# A nanobody against a Pichia GSKIP domain-containing protein

The surface we are looking at is mostly helical, with a tryptophan and several leucines flanked by polar and charged side chains. It belongs to a GSKIP domain-containing protein from Pichia, and the binder covering it is a nanobody. Every structure and binding effect you will meet was computed, not measured.

The target: MSEVFCLKEYQFIVDNYTKLKYLEPLITKIELVKSDHSSSHLKVTWIEQVSERVFVDHEGWYVNPSEKYPTFEALAMKRSGGYHVKWGEALTERLNELDQLESD

The starting nanobody: QVQLVESGGGLVQAGGSLRLSCAASGRISGNGVMGWFRQAPGKEREFVAVVFVADGGTDYAHSVKGRFTISRDNAKNTVYLQMNSLKPEDTAVYYCAVIEFSRSSDIKPYWGQGTQVTVSS

Computed backbone of the complex, before any changes:
Amino acid sequence: MSEVFCLKEYQFIVDNYTKLKYLEPLITKIELVKSDHSSSHLKVTWIEQVSERVFVDHEGWYVNPSEKYPTFEALAMKRSGGYHVKWGEALTERLNELDQLESD
Amino acid sequence: QVQLVESGGGLVQAGGSLRLSCAASGRISGNGVMGWFRQAPGKEREFVAVVFVADGGTDYAHSVKGRFTISRDNAKNTVYLQMNSLKPEDTAVYYCAVIEFSRSSDIKPYWGQGTQVTVSS
């Protein structure tokens, strides 16, 4: 997988969790870390206040390269219990918010 | 466009089981979830269970974890909710949903008509 493709996937995730109100509470902080000499990655601070380096390649998303996940969400649910607990509620709150806005 | 048809609701005694089905027609985006939400009278709609289209990962509301199981038949574009150990507080209209996540970073929900589940004590 080319570095350009990986950077696009990283940037997509950063944009989602920094620009969408319903996703922002699921992760404390997320940054794209670009490197000239090694693999770029995401630095993700989970709501448990633990930071990890998150990578993507052709096999998926990972913190540990021996355990890869097909989606960032699948990884996040495994790495952060708080993310897992809150995800469905956040989605539901967004859905109910959209219904309220359409009625106005 | 996606159209959804639920079935399998009904009246059941507490402790019993029901299996809901939702058949989806149309193209299902790989970037999204399929699942179930429910709404009891006088309450807001709440999350029950979803399956991620891309990888089959699942997520459940805390109140149903261990009692309900979501599954998907990819060949038929059908999602199922097996509901065991039902309680009166599970009484609600259950809505099937397909929720697409766009790359512009918002959601587009598609809803079924709902199926009533009533759990008598």

Numbering runs sequentially along each chain, without an antibody scheme. At the start, the binder's CDR1 and CDR2 gathered around target Trp87, its framework covered target Leu95, and CDR3 reached both. Each round began from the best design so far and was compared with it.

## Round 1: Val33→Gly/Arg103→His/Asp106→Pro

These swaps likely made a much looser binder. Val33 had rested on target Trp87, while Arg103 and Asp106 had formed salt bridges with target Glu9 and Arg94. The variant had no reliable pose, and we cannot single out a cause.

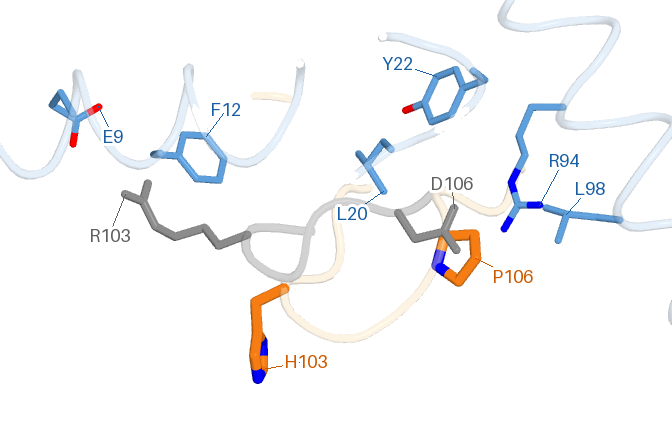
Arg103→His/Asp106→Pro laid onto the earlier pose near target Glu9, Phe12 and Arg94, with old side chains gray, new ones orange and target residues blue. Only one of the repeated predictions is pictured each time, with dashes for its possible hydrogen bonds; the text goes by what most predictions agree on, which may be fewer bonds.

## Round 2: Asp55→Thr/Ser102→Pro

With this pair, recognition was predicted to improve, and we carried both forward. Thr55 lay against target Pro70, as aspartate had, while Pro102 gave up serine's glancing touch on target Phe12. Binder Phe101 gained target Leu91, and binder Glu44 reached target Asn96. Proline may have stiffened CDR3, but neither swap was tested alone.

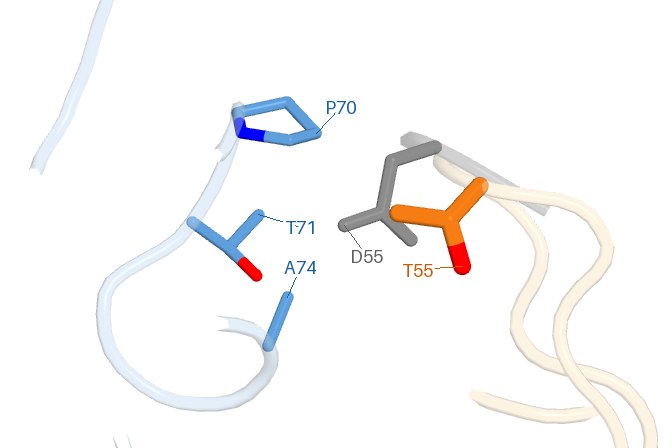
Asp55→Thr beside target Pro70, Thr71 and Ala74.

## Round 3: Ile107→Tyr

In predicted binding, this swap was a large step backward. Ile107 had nestled among target Tyr22, Leu91, Arg94, Leu95 and Leu98. Tyrosine left the placement uncertain, perhaps because its long, rigid ring did not fit.

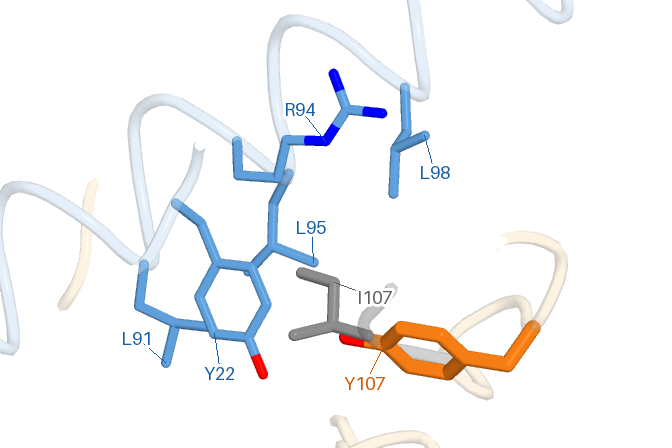
Ile107→Tyr laid onto the earlier pose among target Tyr22, Leu91, Arg94, Leu95 and Leu98.

## Round 4: Arg103→Asn/Ser105→Asn

What this variant did to modelled binding was reduce it sharply. Arg103 had paired with target Glu9 and leaned on Phe12, whereas Ser105 only grazed the target. No dependable pose emerged. Short, neutral asparagine cannot make arginine's salt bridge, which makes position 103 the likelier suspect.

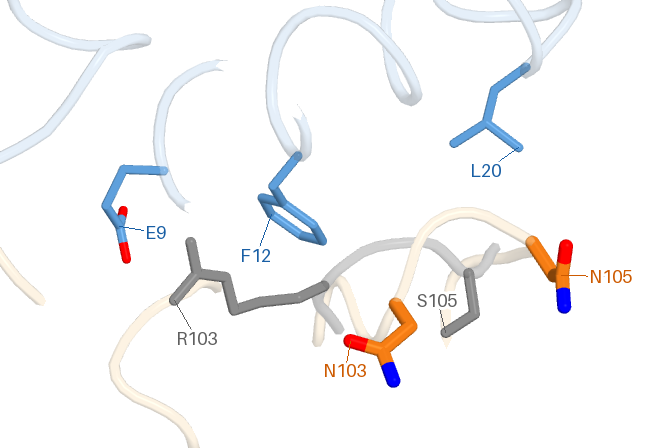
Arg103→Asn/Ser105→Asn near target Glu9, Phe12 and Leu20.

## Round 5: Val50→Phe/Phe101→Tyr/Arg103→Lys

This trio likely loosened binding. Phe50 and Tyr101 still met target Trp87, but position 101 lost target Leu91. Lys103 made no bridge to target Glu9 and only brushed Phe12. Either loss could have contributed.

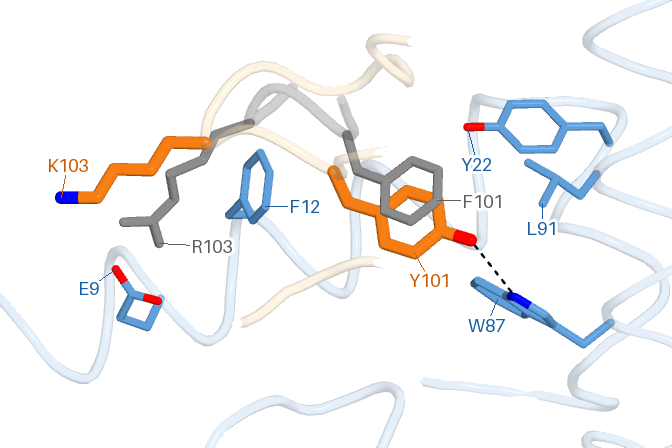
Phe101→Tyr/Arg103→Lys with target Glu9, Phe12, Trp87 and Leu91.

## Round 6: Ser104→Gly/Asp106→Arg/Ile107→Arg

Here recognition was expected to deteriorate badly. Ser104 had made a backbone hydrogen bond with target Asn16, Asp106 had paired with target Arg94, and Ile107 had sat among the target's leucines. The variant could not be placed with confidence. Two new positive charges near Arg94 plausibly caused repulsion.

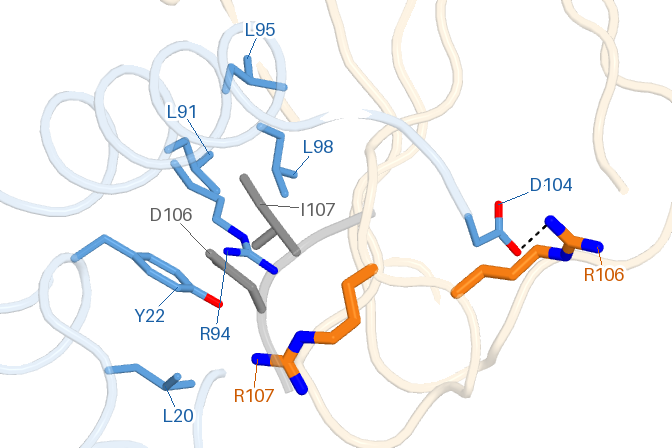
Asp106→Arg/Ile107→Arg near target Tyr22, Leu91, Arg94, Leu95 and Leu98.

## Round 7: Asp59→Tyr

For computed binding, this swap was an improvement, and we kept it. Aspartate had offered a hydrogen bond to target His84. Tyrosine spread across target Met77, His84, Trp87 and Gly88, and hydrogen-bonded to the backbone of His84, Val85 and Gly88. Notice the chemistry: a ring to cover the surface and a hydroxyl for polar partners. That apparently outweighed binder Glu44 losing target Asn96.

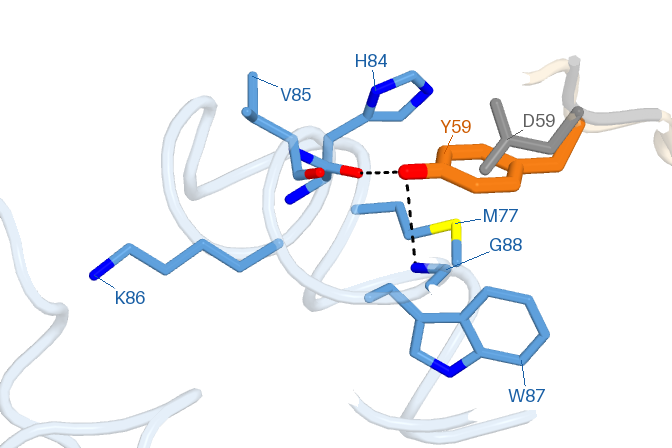
Asp59→Tyr against target Met77, His84, Val85, Trp87 and Gly88.

## Round 8: Asp106→Gly

This swap reduced predicted binding greatly. It removed the side chain that paired with target Arg94, and no trustworthy pose remained. In this version of CDR3, the lost charge or the added flexibility may have unsettled the loop.

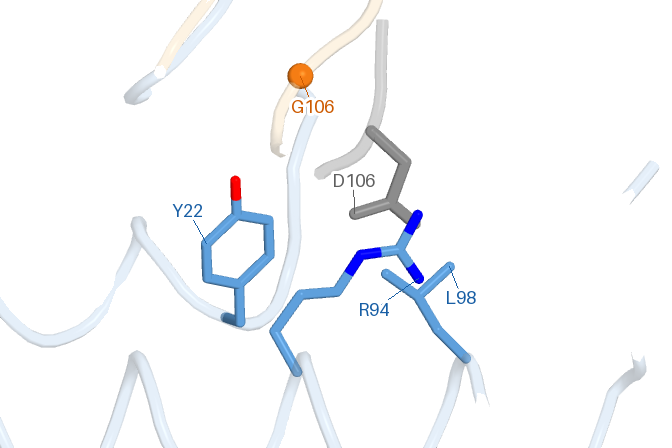
Asp106→Gly near target Tyr22, Arg94 and Leu98.

## Round 9: Arg103→Lys

Lysine likely made the binder looser. Yet it kept both the salt bridge to target Glu9 and the contact with Phe12, so the contacts alone did not explain the result. Arginine's broad, flat tip may serve those partners better.

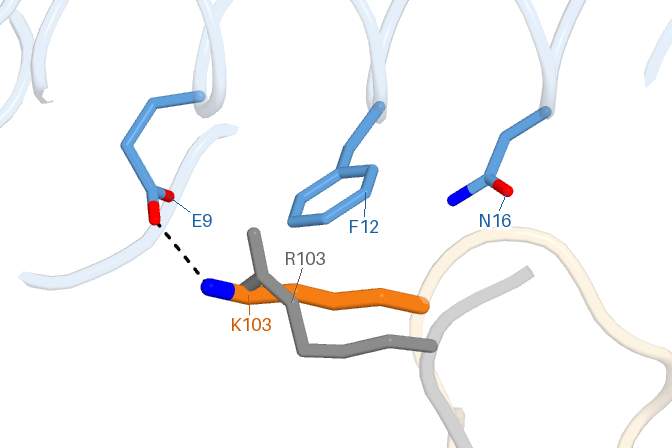
Arg103→Lys beside target Glu9, Phe12 and Asn16.

## Round 10: Asp106→Glu

With glutamate, recognition was predicted to deteriorate. The bridge to target Arg94 survived and binder Phe37 gained target Thr92, but binder Ile99 lost target Leu95 and Ile107 lost target Tyr22. The extra methylene may have nudged the loop off its hydrophobic contacts.

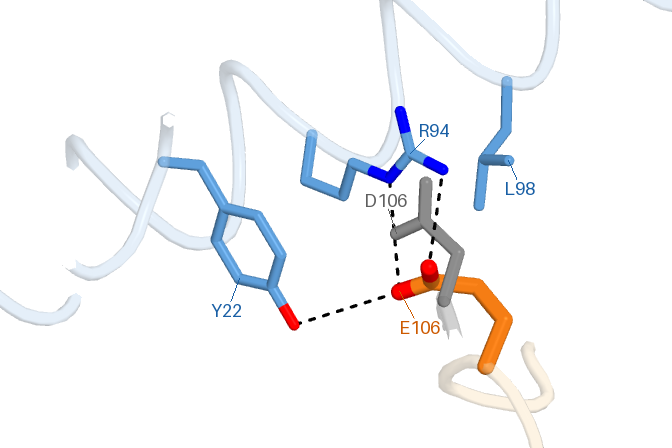
Asp106→Glu near target Tyr22, Arg94 and Leu98.

## Round 11: Ala54→Ile/Ile107→Leu

In terms of modelled binding, this pair was a gain, and both stayed. Ile54 reached target Thr71, where alanine had made no lasting contact. Leu107 held target Tyr22, Arg94, Leu95 and Leu98 but let go of Leu91. Binder Asn31 also gained a hydrogen bond to target Glu73. We cannot divide the credit.

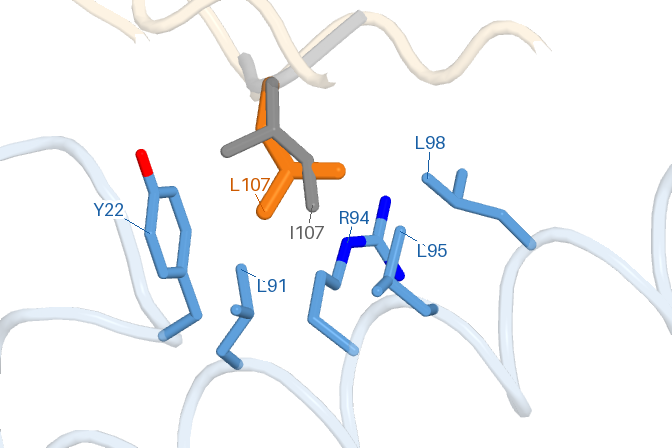
Ile107→Leu among target Tyr22, Leu91, Arg94, Leu95 and Leu98.

## Round 12: Asn31→Lys/Ser104→Glu/Asp106→Glu

What these swaps did to expected binding was weaken it severely. The old residues had engaged target Glu73, Asn16 and Arg94, respectively, and the variant found no convincing pose. Glu106 had already fared poorly alone, though the other swaps may have added to the loss.

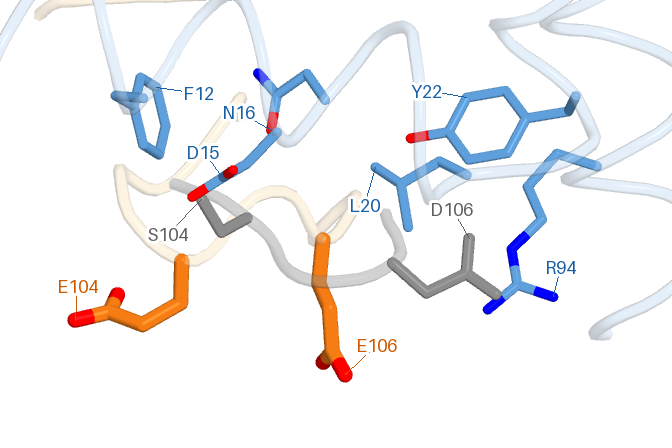
Ser104→Glu/Asp106→Glu near target Asp15, Asn16 and Arg94.

## Round 13: Phe101→Ile/Ser104→Leu

This pair likely gave a far looser binder. Phe101 had covered target Trp87 and Leu91, and Ser104's backbone had bonded to target Asn16. With the new pose unresolved, we can only suspect the missing ring or crowding by leucine.

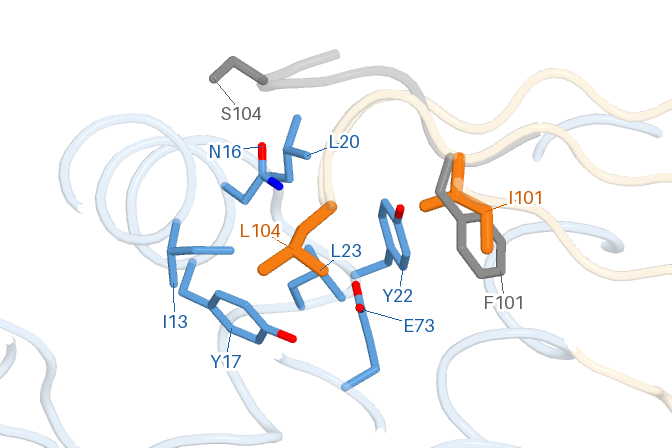
Phe101→Ile/Ser104→Leu laid onto the earlier pose near target Asn16, Leu20, Tyr22 and Glu73.

## Round 14: Tyr59→Asp/Arg103→Tyr

Recognition was predicted to fall steeply with these swaps. Asp59 retained only a hydrogen bond to target His84. Tyr103 left target Glu9 and Phe12 for Asn16, Leu23, Glu73 and Trp87. Meanwhile binder Phe101 lost target Trp87 and Leu91, and Asp106 lost its salt bridge. CDR3 seemed to have rearranged, and its new contacts did not compensate.

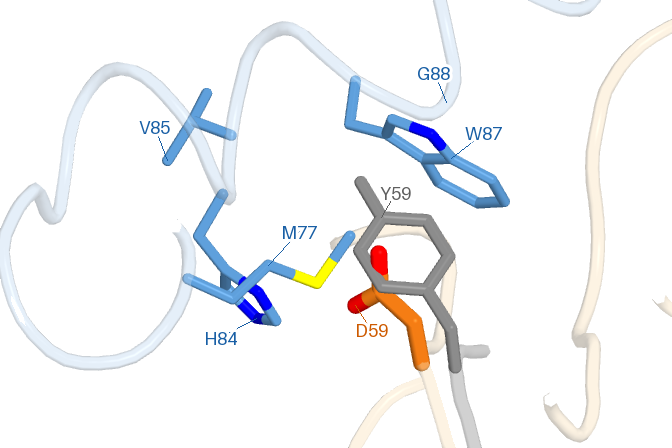
Tyr59→Asp with target Met77, His84, Val85, Trp87 and Gly88.

## Round 15: Tyr59→Asp/Lys108→Ser

In computed binding, this pair was a major setback. Asp59 merely skimmed target His84 and Trp87, and binder Phe101 lost target Leu91. Neither residue at 108 touched the target consistently, so the missing tyrosine was the more plausible cause, in line with round 7.

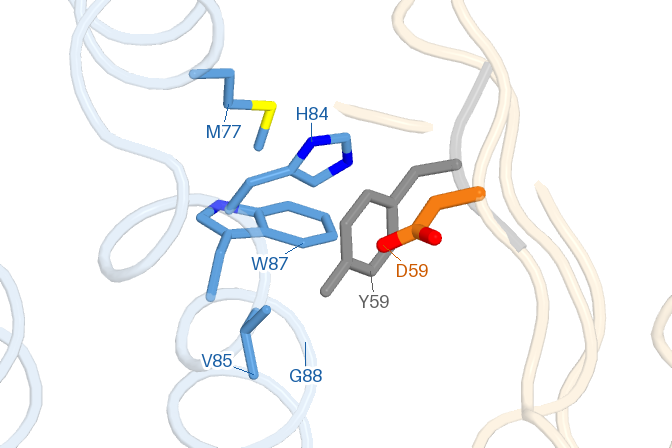
Tyr59→Asp near target Met77, His84, Trp87 and Gly88.

## Round 16: Ile99→Val/Ser105→Gly/Asp106→Gly

This variant improved predicted binding, and we kept it. Val99 held target Leu95 but lost Leu91, both glycines only brushed the target, and the bridge to target Arg94 disappeared. The contacts did not account for the gain. Recall that Asp106→Gly alone had fared very badly. Now it had different neighbours, including Gly105 and Leu107, which may have let the loop settle differently.

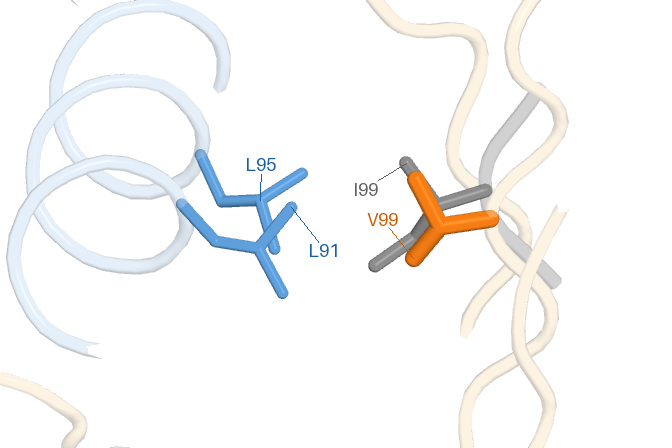
Ile99→Val beside target Leu91 and Leu95.

## What this target wants from a binder

Round 16 gave the best design overall, with a confidently modelled interface and predicted binding far better than at the start. It carried Ala54→Ile/Asp55→Thr/Asp59→Tyr/Ile99→Val/Ser102→Pro/Ser105→Gly/Asp106→Gly/Ile107→Leu.

Its sequence: QVQLVESGGGLVQAGGSLRLSCAASGRISGNGVMGWFRQAPGKEREFVAVVFVITGGTYYAHSVKGRFTISRDNAKNTVYLQMNSLKPEDTAVYYCAVVEFPRSGGLKPYWGQGTQVTVSS

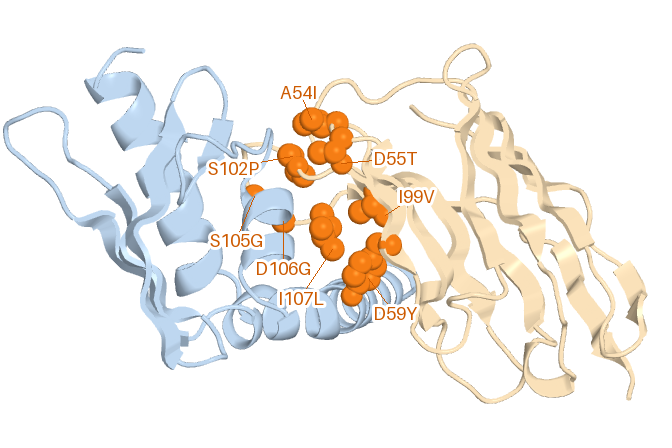
The final complex, target pale blue and binder pale orange, with side chains that differ from the start as orange spheres.

So what should you take home? The predictions favored hydrophobic cover on two patches. Target Trp87 was surrounded by binder Val33, Val50, Phe52, Tyr59 and Phe101, and the tyrosine, with its hydrogen bonds to the target backbone, was the only gain traced to a single swap. Target Leu95 was covered by binder Phe37, Val99, Leu107, Pro109 and Trp111, with a branched aliphatic side chain preferred at 107.

Around those patches, the predictions favored binder Arg103 against target Glu9 and Phe12, where even lysine fell short. Binder Ile54 and Thr55 on target Thr71 and Pro70 also belonged to the best design, though neither was tested alone.

The predictions argued against aspartate at binder position 59, replacing Arg103, tyrosine at 107, glutamate at 106 and, less certainly, positive charge facing target Arg94. The salt bridge to Arg94 was dispensable in one setting, so judge position 106 together with the rest of its loop.